A tyrosine, with its broad ring and hydrogen-bonding hydroxyl, stands out on one helix of the UPF0102 protein DCS79_03480 from Gammaproteobacteria. It shares the target site with exposed leucines and several lysines, facing a helical minibinder of 64 residues. All structures and binding outcomes here are computed predictions, not measurements.

Target sequence: MTRETAVATGRRFEALAADYLKVRGCRIAGQNFRCKAGEIDLIVTDAESKLIFVEVRFRSSNRFGGASASVTAHKQRRLRNSAKYYLLTHSEFKTHFCRFDVVALSTNRQTNEIDVNWIKAAFV

Starting binder: SRERERRERIERLERMIERLLRLLERDDDNDGGDDDDDDDERFDRRLEKLMEIYEEYQELVREA

Co-folded model of the target and the binder:
Amino acid sequence: MTRETAVATGRRFEALAADYLKVRGCRIAGQNFRCKAGEIDLIVTDAESKLIFVEVRFRSSNRFGGASASVTAHKQRRLRNSAKYYLLTHSEFKTHFCRFDVVALSTNRQTNEIDVNWIKAAFV
Amino acid sequence: SRERERRERIERLERMIERLLRLLERDDDNDGGDDDDDDDERFDRRLEKLMEIYEEYQELVREA
């Protein structure tokens, strides 16, 4: 795996997550949002006008149990703060209720297929 | 009227939020170049305080 392969792999899985969410009725509001407080992988709106901040996680295999979907307390804090900054700088969402989701992607090594687990309201 | 008072409070909160956001962004510009945890925590605390005001604003706007 080359120096940019890890970044390119992460971008590929973020694109897969975005497509997965779009097929399921979401519209993309932002991708790779960065600010002083942190980063947000995807920002979407759903059909009910919720503003959803999405953390995308990927593992080639989940050999260590179900921890692949969990987001550390530190990461949660950075995501919450980044979401706050996003809201303050995007007044079009002032009436939206917000939610934090996780989209966990893994490969089935036997089929080489991507399994997607969309965890709604993963944390507050 | 009660509706007028609510609209006036919304407008005041909008101006306050805009002013405080600009101050937050300016304070971030130059802090002596030190990269320490105190600067990140200060930004986060100020962001949290601003967000408390924003949440009041959201409640008023949603009630309209």
């Amino acid at each position: 795996m080359t120096r940019e392969t890890a970044v390119a792999t992460g971008r590929r899985f973020e694109a897969l997550a975005a497509d997965y969410l779009k097929v399921r009725g979401c519209r993309i509001a932002g991708q790779n949002f960065r600010c002083k407080a942190g980063e947000i992988d995807l920002i979407v709106t759903d059909a009910e006008s919720k503003l959803i901040f999405v953390e995308v996680r990927f593992r080639s295999s989940n050999r260590f149990g179900g921890a692949s979907a969990s987001v550390t307390a530190h990461k949660q804090r950075r995501l919450r703060n980044s979401a706050k900054y996003y809201l303050l700088t995007h007044s079009e969402f002032k009436t939206h209720f917000c939610r934090f989701d996780v989209v966990a992607l893994s490969t089935n090594r036997q089929t080489n297929e991507i399994d997607v687990n969309w965890i709604k309201a993963a944390f507050v | 009227s009660r509706e007028r008072e609510r609209r006036e409070r919304i407008e005041r909160l909008e101006r306050m939020i805009e002013r405080l956001l600009r101050l937050l962004e300016r304070d971030d510009d130059n802090d002596g170049g030190d990269d320490d945890d105190d600067d990140d925590e200060r930004f986060d605390r100020r962001l949290e305080k601003l967000m408390e005001i924003y949440e009041e604003y959201q409640e008023l706007v949603r009630e309209a």

At the start, the binder's second helix lays Phe43, Leu47, Leu50, Met51 and Tyr54 along the target helix bearing Lys84, Tyr85, Leu87 and Leu88, then reaches the target loop around Lys94. Below, residues belong to the binder unless marked as the target's. Each candidate is compared with the running best, initially this design.

The first candidate carries Leu21Ala and Met51Phe, and the predicted effect is positive. Met51 touched only target Lys84, whereas the phenylalanine also covers target Leu87 and Leu88. Ala21 nearly loses the leucine's contact with target Leu88. Burying more nonpolar surface under the ring plausibly outweighs that loss, though neither substitution is tested alone. Both enter the running best.

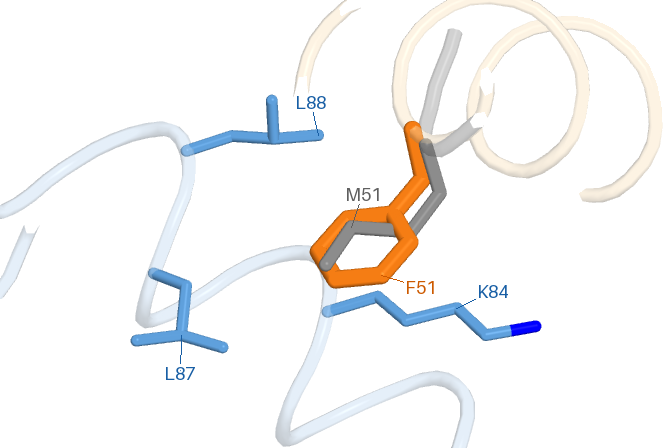
Met51Phe beside target Lys84, Leu87 and Leu88, with the old side chain gray, the new one orange and target residues blue. The close-ups each come from a single predicted structure, whose polar contacts are dashed; some don't hold up in repeat predictions, and the text doesn't count them.

Phe43Trp, Leu47Val and Gln58Trp together have a strongly negative predicted effect. Phe43 rested on target Lys36, Ala37 and Tyr85, Leu47 on target Asn81, Lys84 and Tyr85, and Gln58 hydrogen-bonded to the backbone of target Lys94. The candidate has no reliable modelled pose, so the cause is unclear.

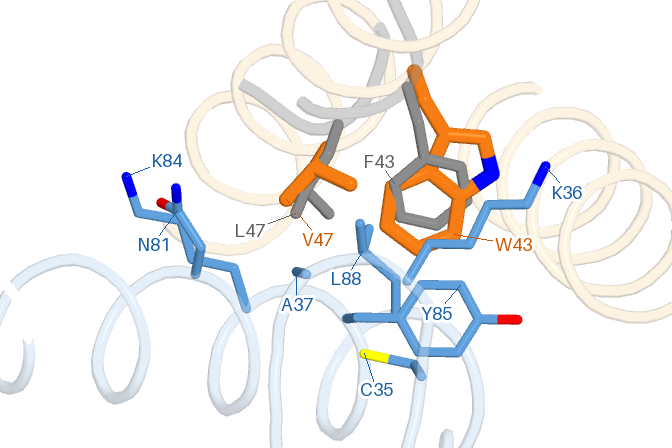
Leu47Val and Phe43Trp, overlaid on the earlier pose, near target Lys36, Asn81, Lys84 and Tyr85.

With Glu25Lys, Phe43Glu and Tyr54Phe, the predicted effect is again sharply negative. Glu25 lay against target Thr89 and Tyr54 against target Leu87 and Leu88, but the new contacts cannot be placed with confidence. One suspect is glutamate at 43, which puts a charge where a ring provided nonpolar packing.

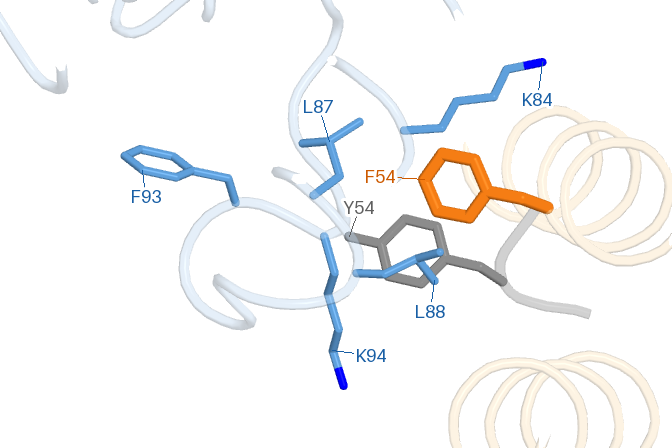
Tyr54Phe near target Leu87, Leu88 and Phe93.

Next come Glu25Gly, Asn30Trp and Arg62Val, with a neutral predicted effect. Gly25 gives up target Thr89, and Trp30 finds no steady partner where asparagine grazed target Lys36. Val62 loses the arginine's packing on target Phe97 and its hydrogen bond to the backbone of target His96. These peripheral contacts seem dispensable, although a new salt bridge from Asp27 to target Lys36 may compensate.

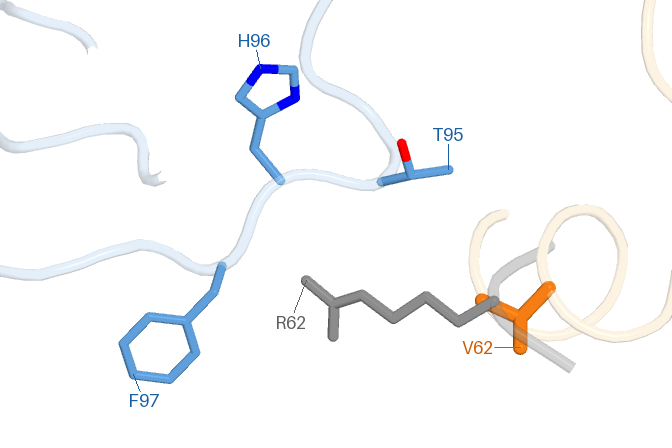
Arg62Val beside target Thr95, His96 and Phe97.

For Glu25Ile, Asn30Leu and Asp39Ser, the predicted effect is strongly negative. Ile25 only skims the target helix, Leu30 makes no lasting contact, and Ser39 gains a hydrogen bond to target Lys36. Phe51 slips off target Leu88, but new contacts form elsewhere, and the pattern does not explain so large a drop.

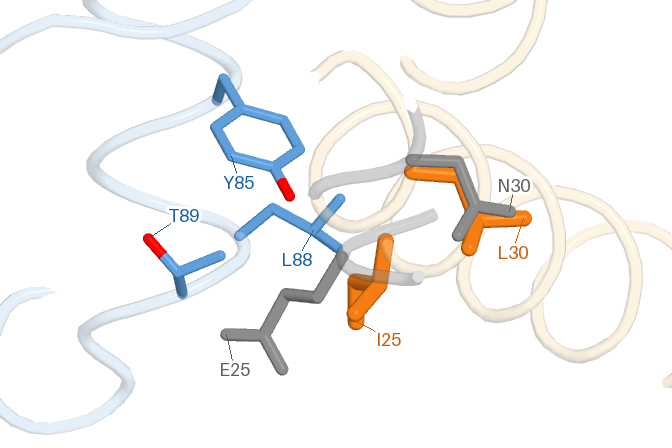
Glu25Ile and Asn30Leu with target Tyr85, Leu88 and Thr89.

Pairing Leu50Tyr with Tyr57Phe has a markedly negative predicted effect. Leu50 packed against target Leu88 and Tyr57 against target Lys94, and no dependable pose remains. A tyrosine may be too bulky at 50, though the hydroxyl lost at 57 could also matter.

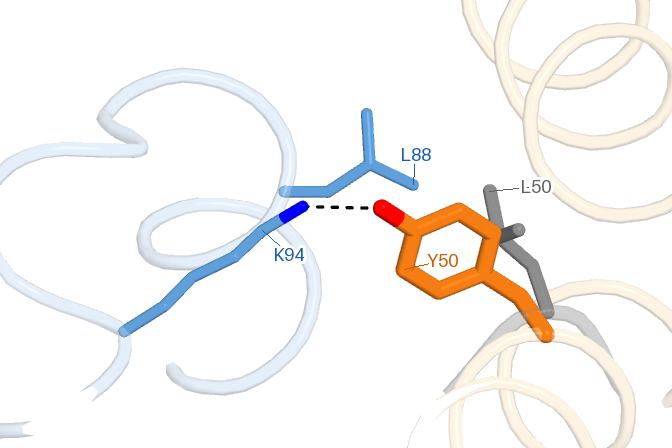
Leu50Tyr with target Leu88 and Lys94.

The predicted effect of Glu48Gly, Tyr57Ala and Arg62Lys is also heavily negative. None of the new residues holds a steady contact. Glu48 only brushed target Asn81 and Lys84, and Arg62 has already been replaced without evident cost. Suspicion therefore falls on removing the ring that lay along target Lys94, or on glycine loosening the second helix.

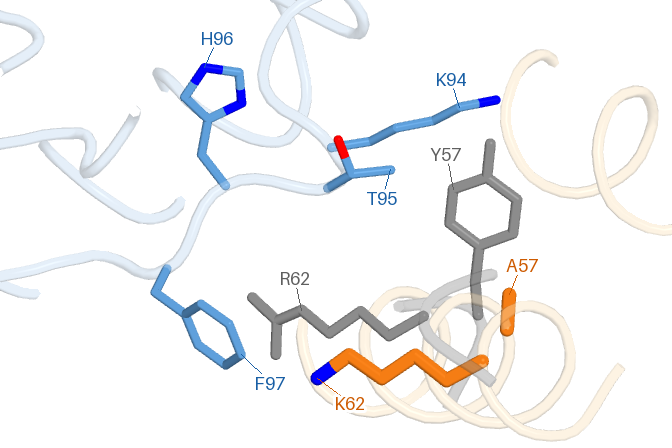
Arg62Lys and Tyr57Ala beside the target loop from Lys94 to Phe97.

Ala21Val, Asp31Asn and Leu50Ala come next, and their predicted effect is positive. Valine restores packing on target Leu88, which Ala50 still reaches despite its smaller size. Position 31, in the binder's loop, stays away from the target, while Glu48 gains a salt bridge to target Lys84. Adding bulk at 21 and trimming it at 50 may seat the helices better around the target leucine. All three substitutions pass into the running best.

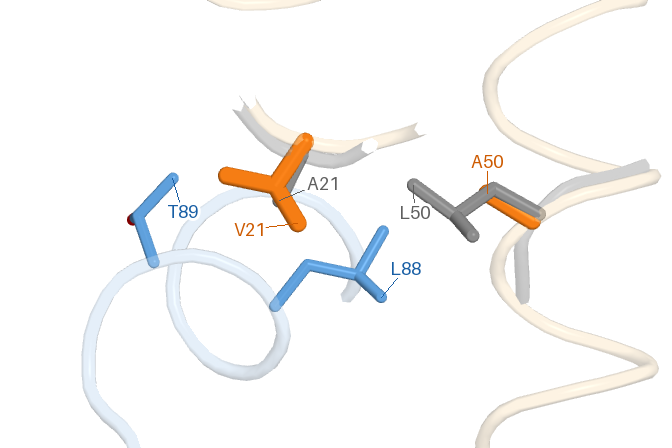
Ala21Val and Leu50Ala near target Leu88 and Thr89.

Asp35Ser, Phe43Trp and Glu48Asp give a neutral predicted effect. Trp43 covers the same target residues as phenylalanine, Asp48 keeps the bridge to target Lys84, and Ser35 comes just within reach of target Lys36. Since tryptophan fits here, its earlier appearance probably suffered from Leu47Val or Gln58Trp, although the surrounding binder has since changed.

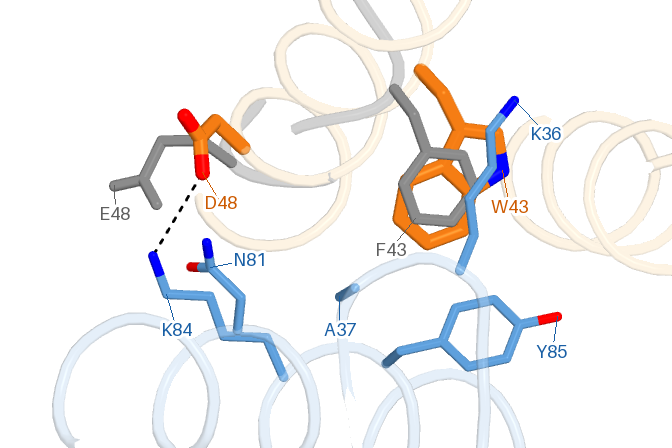
Phe43Trp and Glu48Asp with target Lys36, Ala37, Lys84 and Tyr85.

With only Phe43Trp and Glu48Asp, the predicted effect is still negligible. Both positions keep their partners, suggesting that either acid can reach the flexible target lysine. Comparison with the previous candidate indicates that Asp35Ser contributes little.

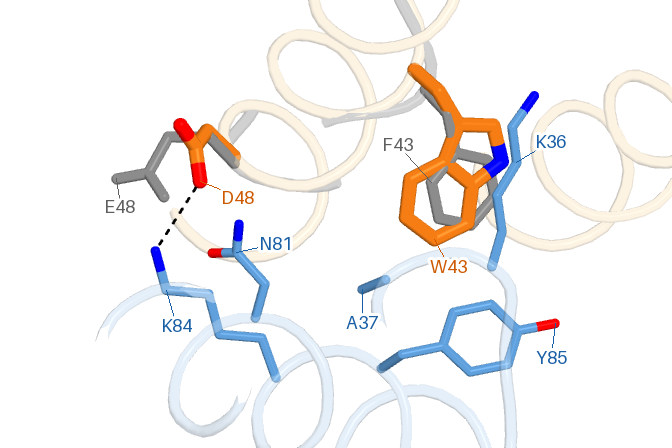
Phe43Trp and Glu48Asp near target Tyr85 and Lys84.

Combining Asp29Glu with Phe43Trp is predicted to be neutral too. Neither acid at 29 holds onto the target, and the larger ring at 43 finds no additional partner. A new salt bridge from Asp40 to target Lys36 brings no evident benefit.

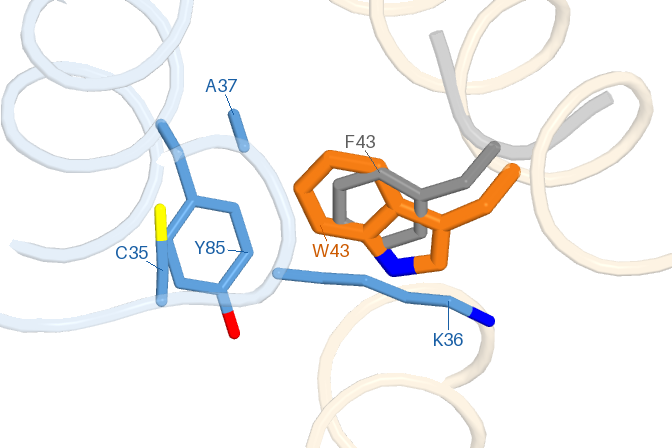
Phe43Trp among target Cys35, Lys36, Ala37 and Tyr85.

Phe43Trp with Tyr54Leu has no appreciable predicted effect. Trp43 sits as before, and Leu54 takes over the tyrosine's packing on target Leu87 and Leu88. This nonpolar patch apparently needs neither a ring nor a hydroxyl at 54.

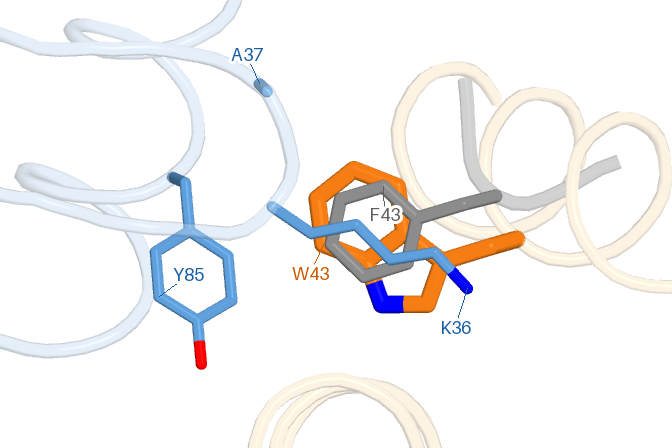
Phe43Trp against target Lys36, Ala37 and Tyr85.

For Asp39Tyr, Phe51Tyr and Arg62Tyr, the predicted effect is negative. Tyr39 forfeits a salt bridge to target Lys36, and Tyr62 trades target His96 and Phe97 for Thr95. Tyr51 keeps the phenylalanine's partners, but its hydroxyl may suit the leucine patch poorly. Nearby, Tyr54 leaves target Leu87, and Tyr57 and Val61 leave target Lys94, so the cost may be shared.

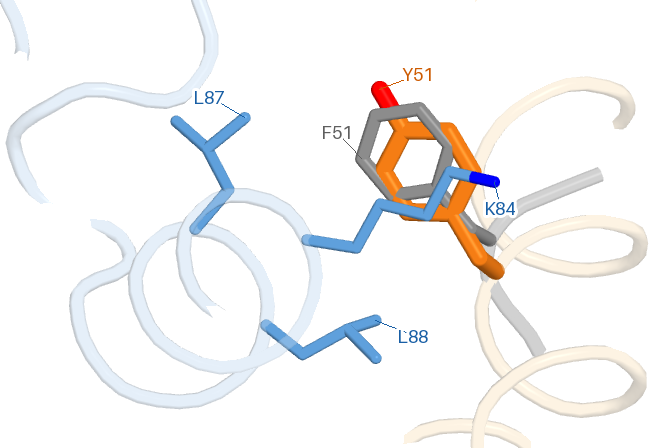
Phe51Tyr against target Lys84, Leu87 and Leu88.

Asp28Ala and Phe43Trp leave the prediction essentially unchanged. Asp28 packed on target Cys35 and Tyr85 and hydrogen-bonded to that tyrosine and the backbone of target Lys36. Alanine simply rests on that lysine, while Trp43 keeps the usual contacts. Hydrogen bonds often gain little over those made with water, which may explain the tolerance.

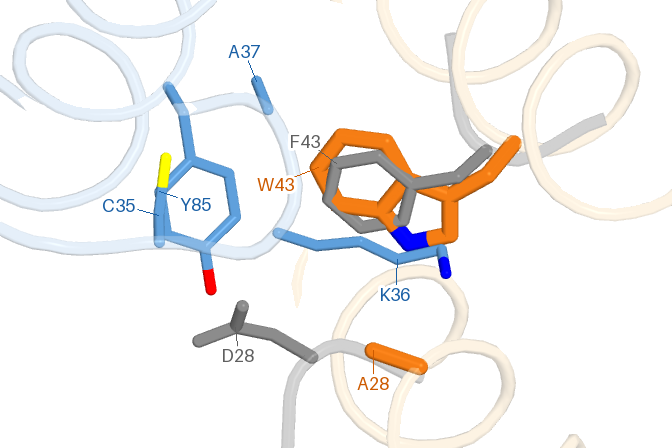
Phe43Trp and Asp28Ala with target Cys35, Lys36, Ala37 and Tyr85.

The predicted effect of Phe43Leu with Leu47Met is strongly negative. Leu43 retains only target Ala37, losing Lys36 and Tyr85, and Met47 no longer reaches target Asn81. Asp28 sheds contacts as well. A ring at 43 and a leucine at 47 probably fill this surface better, but their shares cannot be separated.

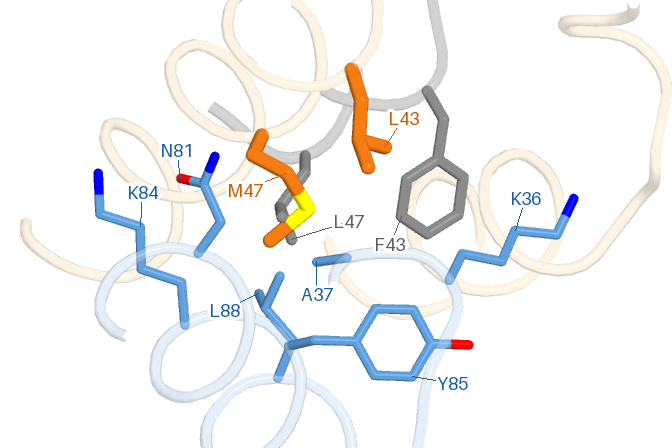
Leu47Met and Phe43Leu near target Lys36, Ala37, Asn81 and Tyr85.

Glu25Asp, Phe43Tyr and Arg62Lys are neutral in predicted effect. Asp25 exchanges packing on target Thr89 for a hydrogen bond to target Tyr85, and Lys62 shifts to target Thr95. Tyr43 loses target Tyr85 but, unlike leucine, still spans target Lys36 and Ala37, so covering that lysine may be part of what a ring offers.

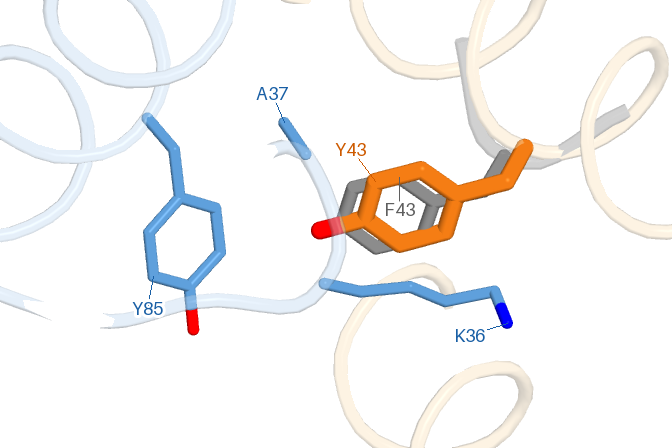
Phe43Tyr beside target Lys36, Ala37 and Tyr85.

With Glu25Gln, Asp28Ser and Phe43Trp, the predicted effect is again neutral. Gln25 only grazes target Tyr85 and Thr89, and Ser28 loses the aspartate's hydrogen bonds, while Trp43 preserves the ring's packing. Once more, these polar contacts from the first helix look replaceable.

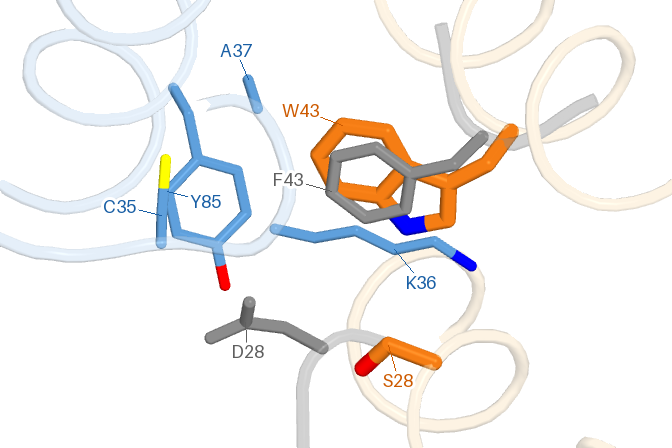
Phe43Trp and Asp28Ser with target Cys35, Lys36, Ala37 and Tyr85.

The overall best is the running best established by Ala21Val, Asp31Asn and Leu50Ala. It differs from the start by Leu21Val, Asp31Asn, Leu50Ala and Met51Phe, and is predicted to bind far better, through a confidently modelled interface.

Final binder: SRERERRERIERLERMIERLVRLLERDDDNNGGDDDDDDDERFDRRLEKAFEIYEEYQELVREA

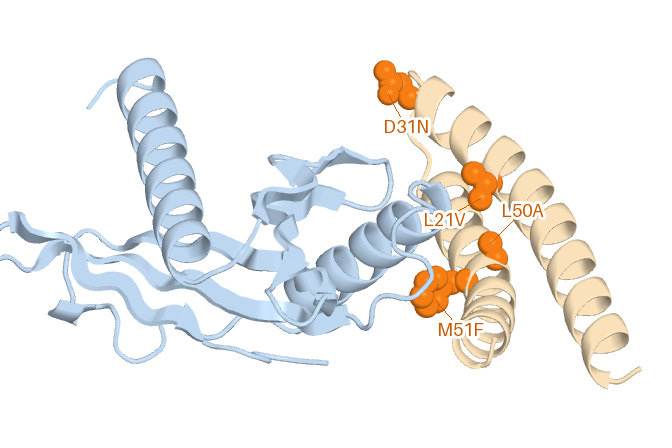
The final complex, with the target pale blue, the binder pale orange and side chains that differ from the start as orange spheres.

The predictions favor a binder that closely covers the target's Leu87 and Leu88: phenylalanine at 51, tyrosine or leucine at 54, and compact valine and alanine at 21 and 50. Around target Lys36, Ala37 and Tyr85, they favor an aromatic ring at 43, with tryptophan or tyrosine offering no advantage over phenylalanine, and leucine beside it at 47. Acids at 39 and 48 complement target Lys36 and Lys84, while Tyr57 and Gln58 hold the target's Lys94. Positions 25, 28 and 62 accept several replacements.

The choices to avoid are less certain, because each comes with other substitutions. They include a nonaromatic residue at 43, replacing Leu47 or Tyr57, tyrosine at 50 or 51, tryptophan at 58, glycine at 48, lysine or isoleucine at 25, and losing the acid at 39.